Side-chain replacements in a nanobody against a heme-binding protein

Target, a heme-binding protein or one domain of it: MKLNLKTALKMIEAAEAKAEEIEVPMVITVLDGGGNLIAQHRMDDAIFASVDISLNKAYTSVSTKMPSHVIGEASQVDQPLFGINTTNNGRLVIFGGGFPVNDNKGNVIGAIGVSGGEVEDDMSCAEAGLEVLE

Starting nanobody, numbered sequentially rather than by an antibody scheme: QVQLVESGGGLVQAGGSLRLSCAASGSVGKIYIWGWYRQAPGKQREVVATSINEEMSMYADSVKGRFTISRDNDKNTVDLQMNNLKPEDTADYYCRAIIEVTLRGYDKYWGQGTQVTVSS

Backbone model:
């Protein structure tokens, strides 16, 4: 299964609905399995730094094939991947808000990244986007 | 309930090779990160190799070029090929995995260990 624009926009719409519910404006990015941008929405008043951050959260998840907070766990001081956030021109994000998108067989076919608030809020919006695929 | 079981340890002469294997069993979700660690007598446990995914691995400086980590996602296994072994590689070797539990949650699991002794 390939992640297409129609599906990506439905995921973004669901993430936006969650962001409105919690009253935190977000930037939501969806990438395909090659890490290429499919779509990005910046909600009105969302912090503009989150344009880059949401994209990099999605990039991290599709490239490492895991949520960005899982990479964050392994990259703490005295952990094997300490310093991974300095690779790839600083694009690897080591905190939550990025999730891979999997097909029915468990293959990573893309990723969603959400940025705009606290990490927990970002993750909740990303999760709402992922629920569209269930 | 996830269990990790190592195998392949033993006694080997310096310059020789061993292949360690670790298998995950039970209700195993997606395995994100595999690692091999070792602990020599009287020393702290240290990381030897980490498999981030099928294409990305990292190694301690002391084993680079001699050890190779590889994983098999279909069998839920990770191996450590250890070549050109030295007496200072003598240690208990442990596998570790970070495994998905829920969409947001993960847990860390350790094996029981397998002993490697390298005689001069």

The structures were computed rather than measured, so every effect on binding is a prediction too.

1. The starting nanobody served as the reference. The first design carried I33->L in CDR1, where the isoleucine lay against M66 in a loop of the target. I33->L likely disfavored complex formation. The variant had no reliable modeled pose, so its contacts could not be read. Leucine is as large and greasy as isoleucine but branches farther from the backbone, which suggested that shape mattered here.

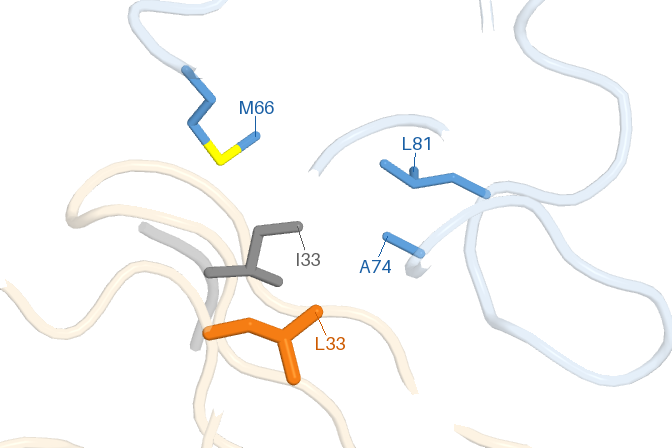
I33->L near target M66, A74 and L81, with the old side chain in gray, the new one in orange and target residues in blue. Each close-up shows one of several predicted models, with close polar atoms joined by dashes; a bond that most other predictions lack is treated as absent in the text.

2. This design combined I33->N with N53->S in CDR2. I33 rested on target M66, while N53 only grazed target S63 and T64. The predicted interaction lost a great deal of strength against the reference. No dependable pose emerged. A polar amide would make a poor partner for methionine, but the serine could also have contributed.

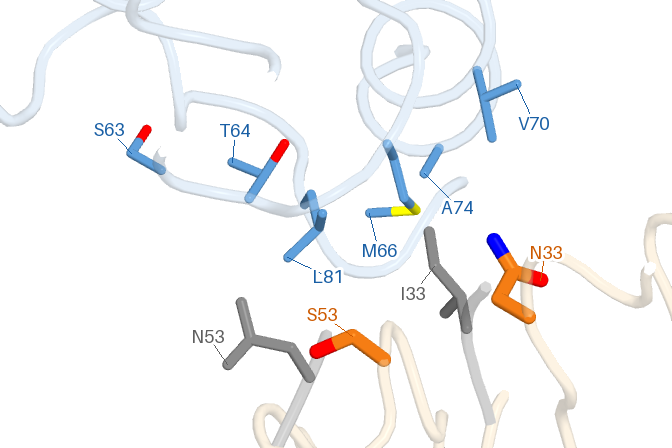
I33->N and N53->S, with target S63, T64, M66, V70, A74 and L81.

3. L103->Y changed a CDR3 leucine that nestled against target F99, on a strand, and E127 and L130, on a helix. The variant gave a predicted affinity loss. Its placement on the target was uncertain, though one plausible reading was that a long, rigid ring with a hydroxyl fitted this largely nonpolar spot less well than leucine.

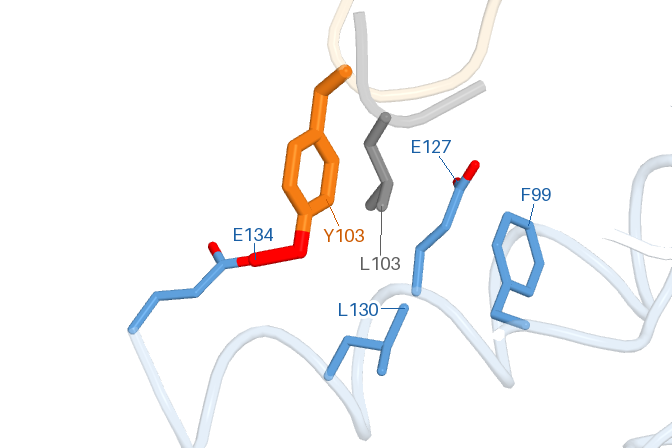
L103->Y, with target F99, E127, L130 and E134.

4. Y32->D in CDR1 was paired with I52->F in CDR2. The tyrosine covered target M66, P67 and V70, and the isoleucine touched target L81. In this variant, the modeled interaction with the target was greatly weakened, and no trustworthy pose was found. Both replacements altered hydrophobic contacts, one by adding charge and the other bulk, and this design alone could not separate them.

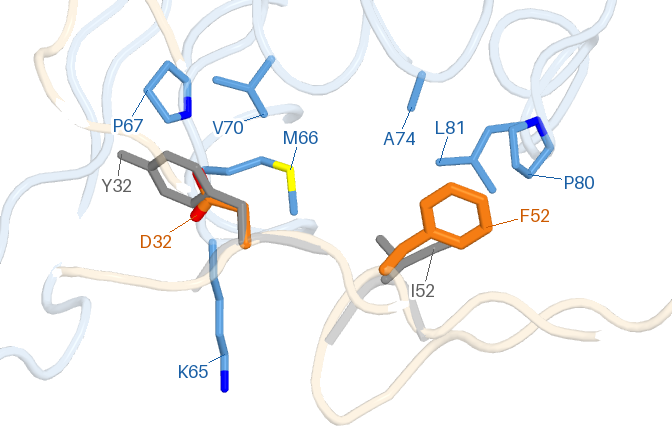
Y32->D and I52->F, laid onto the earlier design's pose, with target K65, M66, P67, V70, A74, P80 and L81.

5. Y32->D was then made alone, again removing the ring that lay over target M66, P67 and V70. It was expected to weaken binding severely. The pose was again unreliable. The aspartate was thus sufficient for a large predicted loss, probably because a short, charged group cannot cover a nonpolar patch and is costly to strip of water. The effect of I52->F stayed unknown.

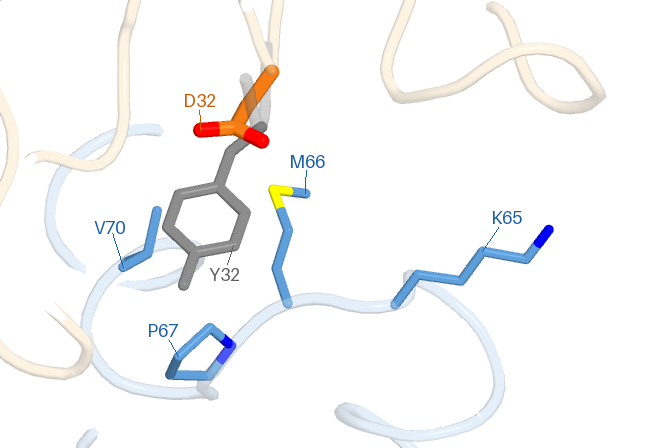
Y32->D, with target K65, M66, P67 and V70.

6. T102->N replaced a CDR3 threonine that had no stable contact with the target. The replacement likely favored complex formation. The asparagine made no lasting contact either, so the interface did not explain the gain. An effect on the loop just ahead of binder L103 and R104 was possible, since asparagine tolerates backbone angles that threonine does not. This design became the reference.

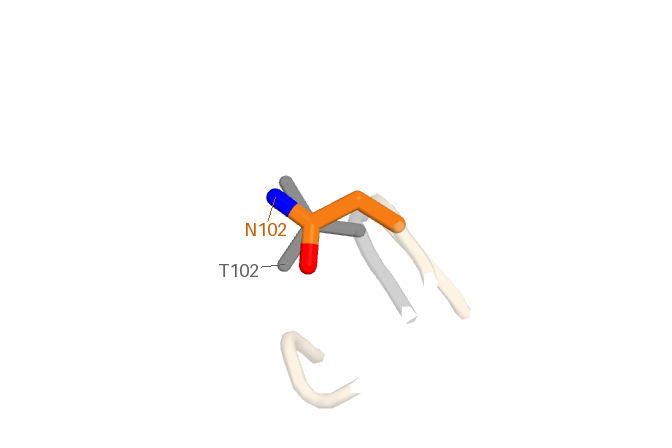
T102->N, with no target residue close enough to be drawn.

7. I52->P came together with Y106->N in CDR3. In the new reference, I52 touched target T64 and L81, while Y106 lay along target H69, V70 and E73 and hydrogen-bonded to E73. The modeled interaction was far weaker than that of the reference. The variant could not be placed with confidence. Proline may have distorted the CDR2 backbone, and asparagine lacks the ring that covered the target helix, so either could have been responsible.

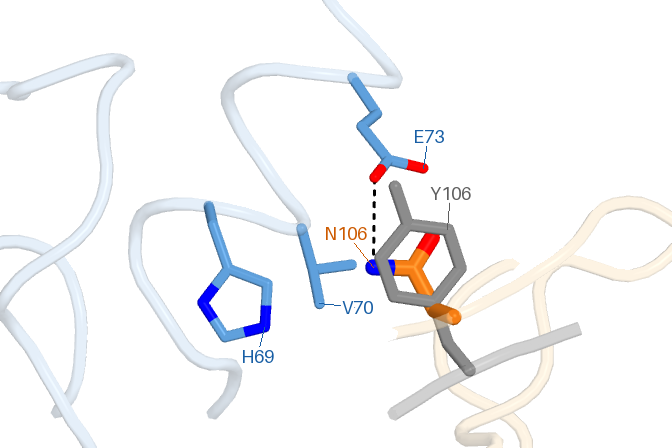
Y106->N, with target H69, V70 and E73.

8. K30->S shortened a CDR1 lysine that donated a hydrogen bond to the backbone of target K65. The prediction for this variant was roughly unchanged affinity. Serine made no persistent contact, which suggested that the lysine's bond had been worth little, as is common when water can take over a flexible side chain's role. The reference kept K30.

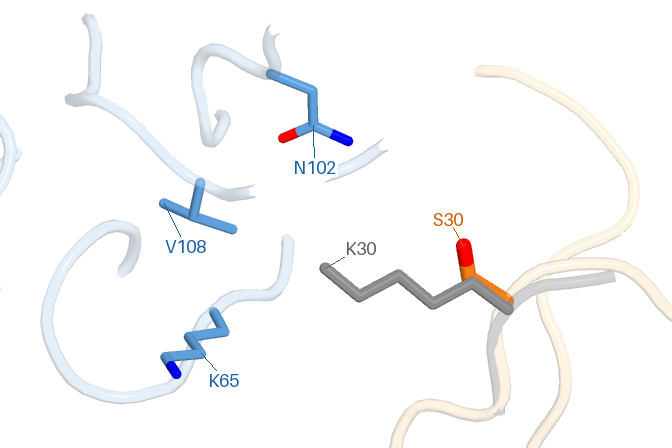
K30->S, with target K65, N102 and V108.

9. E55->D in CDR2 was combined with I98->W in CDR3. E55 had no consistent target contact, and I98 only brushed target V70. In this variant, the predicted interaction with the target was greatly strengthened. W98 spread across target V70, E73 and A74, D55 just reached target K65, and binder M56 settled onto target T64. The broad indole probably covered helix surface that isoleucine had left open. That made it the likelier contributor, although neither replacement was tested alone. Both were carried into the new reference.

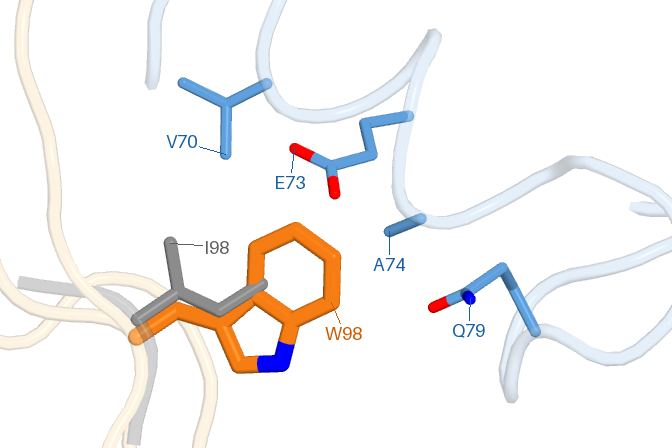
I98->W, with target V70, E73, A74 and Q79.

10. Y32->D was made in this reference, where the tyrosine still sat on target M66, P67 and V70. It likely disfavored complex formation by a wide margin. This time there was a pose to inspect, in which D32 touched only M66. Binder I52 shifted from target T64 to M66, M56 left T64, and N53 lost a hydrogen bond to the backbone of target S63. The tyrosine therefore seemed to help seat CDR2 as well as cover its own patch.

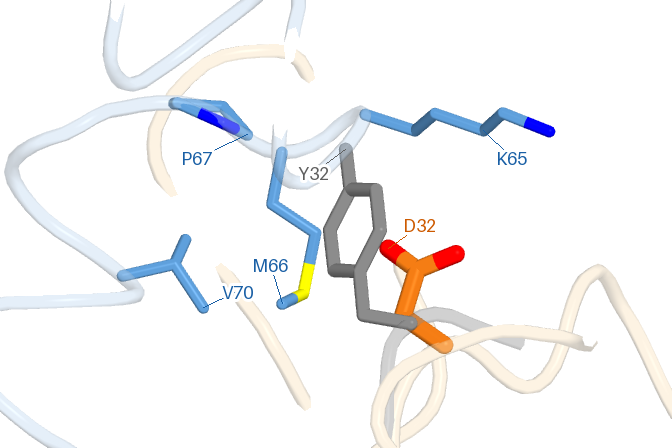
Y32->D, with target K65, M66, P67 and V70.

11. R104->G removed a CDR3 arginine that formed salt bridges with target E120 and E127, leaned on M123 and E127, and hydrogen-bonded to S124. It also made a backbone hydrogen bond to target H69. The variant's predicted interaction lost strength against the reference. Only the backbone bond survived, and binder L103 slipped off target F99 and L130, although binder Y106 picked up contact with H69. The arginine apparently both matched the acidic helix and steadied its neighbor.

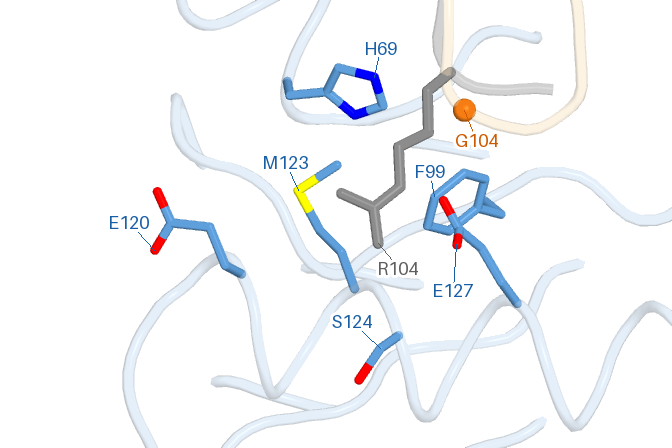
R104->G, with target H69, F99, E120, M123, S124 and E127.

12. W98->Y and Y106->F changed aromatic residues on the same target helix. W98 covered V70, E73 and A74, while Y106 touched V70 and E73 and hydrogen-bonded to E73. The variant showed a large predicted affinity loss. Y98 kept A74 and found a hydrogen bond to target Q79, but gave up V70 and E73. F106 lay on H69, V70 and E73, with no hydroxyl to offer the glutamate. Reduced helix coverage, the missing hydrogen bond or both could have accounted for the drop.

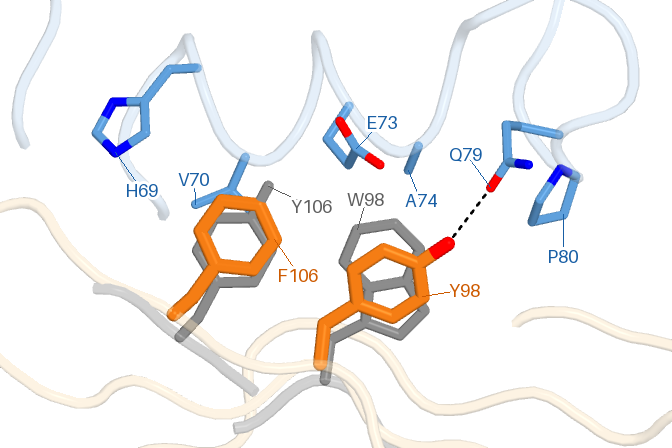
W98->Y and Y106->F, with target H69, V70, E73, A74, Q79 and P80.

13. K30->R was paired with N53->L. In this reference, K30 hydrogen-bonded to the target's N102, and N53 to the backbone of target S63 and T64. In the variant, the modeled interaction with the target was weakened. R30 bonded instead to the backbone of target G106, and L53 rested on target K65. Binder W98 gained contact with target P80, while M56 lost T64. Leucine's side chain cannot hydrogen-bond, and position 30 had earlier tolerated serine, so N53->L was the stronger suspect, though it was not isolated.

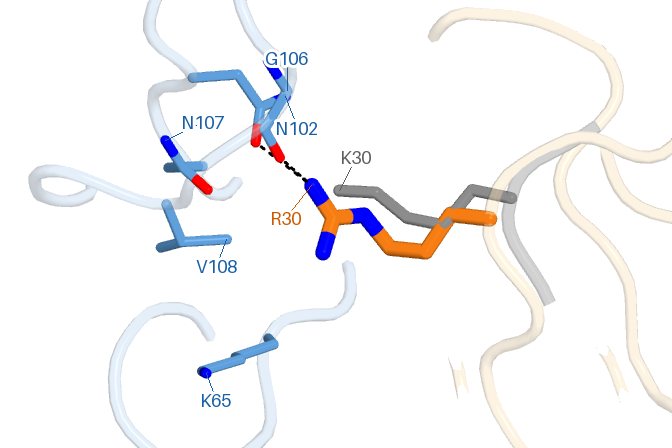
K30->R, with target K65, N102, G106, N107 and V108.

14. K30->P came with W98->I, replacing the lysine bonded to target N102 and the tryptophan on target V70, E73 and A74. The pair was expected to weaken binding sharply. P30 had no steady contact, and I98 only skimmed V70 and A74. Binder M56 left target T64, and L103 left target F99 and E127. New contacts, from binder R96 to target Q79 and from R104 to target F99 and L130, evidently did not compensate. The result fitted an important role for tryptophan, but proline might also have disturbed CDR1.

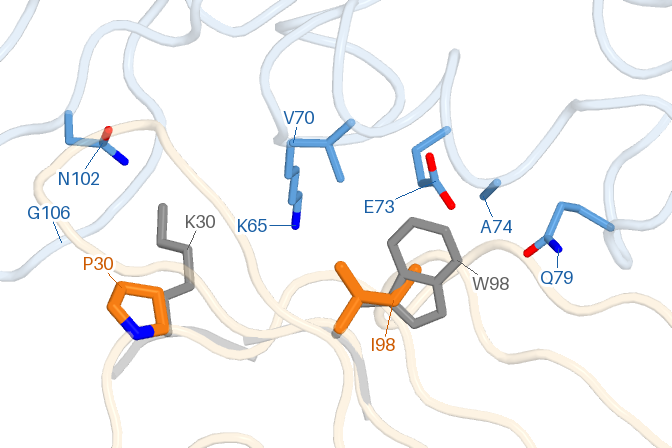
K30->P and W98->I, with target K65, V70, E73, A74, Q79, N102 and G106.

15. Y32->I and L103->D altered the residue on target M66, P67 and V70 and the residue on target F99, E127 and L130. Together they likely disfavored complex formation strongly. No credible pose was obtained. Isoleucine lacks tyrosine's flat face, and aspartate would put a negative charge beside E127 in otherwise greasy surroundings, but their shares could not be separated.

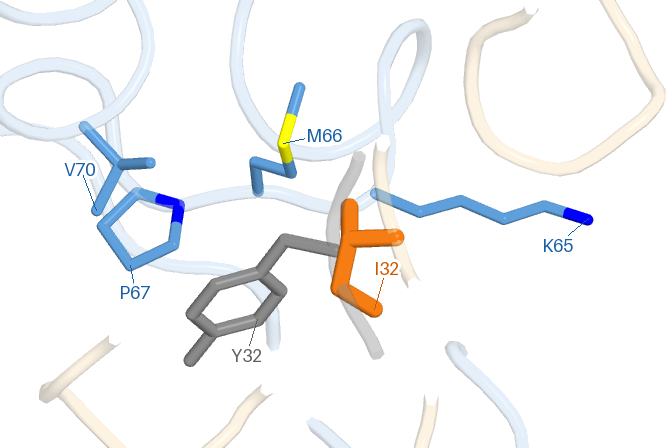
Y32->I, with target K65, M66, P67 and V70.

16. I52->E was combined with Y106->F. I52 touched target T64 and L81, and Y106 lay on target V70 and E73 with its hydroxyl bonded to E73. The predicted interaction fell far below the reference in strength. E52 kept only L81, while F106 touched H69, V70 and E73 without the hydrogen bond. CDR2 also loosened, with T50 leaving target L81, M56 leaving T64, and N53 losing its bond to the S63 backbone. A charge beside L81 was a plausible cause, though both designs containing F106 fared poorly, so the missing hydroxyl may have mattered too.

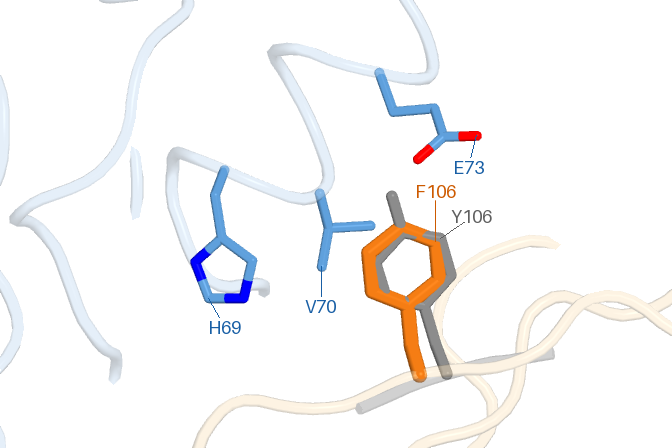
Y106->F, with target H69, V70 and E73.

Design 9 was the best overall. It carried E55->D, I98->W and T102->N, had a confidently modeled interface, and was predicted to bind far better than the starting nanobody.

Final sequence: QVQLVESGGGLVQAGGSLRLSCAASGSVGKIYIWGWYRQAPGKQREVVATSINEDMSMYADSVKGRFTISRDNDKNTVDLQMNNLKPEDTADYYCRAWIEVNLRGYDKYWGQGTQVTVSS

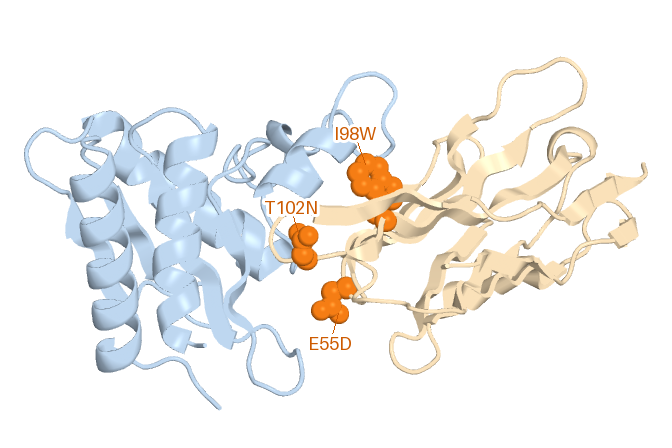
The whole final complex, with the target in pale blue, the binder in pale orange and the side chains that differ from the start as orange spheres.

For this target, the predictions favored broad aromatic cover of the surface from M66 to A74. That meant binder Y32 on M66, P67 and V70, with I33 alongside, W98 on V70, E73 and A74, and Y106 on V70 and E73. Target E73 also took a hydrogen bond from Y106 and a salt bridge from binder K108, which was never varied. Toward target F99, E120, E127 and L130, the predictions favored leucine at binder position 103 followed by a long, positive arginine at 104. In CDR2 they favored keeping hydrophobic I52 against target T64 and L81, and polar N53 against the S63 and T64 backbone, although those positions were only changed in pairs. Binder N102 helped without a steady contact, the role of D55 was unresolved, and position 30 tolerated serine.

The clearest replacements to avoid were aspartate at binder position 32, leucine at 33, tyrosine at 103 and glycine at 104. The paired designs also argued, less directly, against acidic residues at 52 or 103, a smaller side chain at 98, and removing the hydroxyl at 106.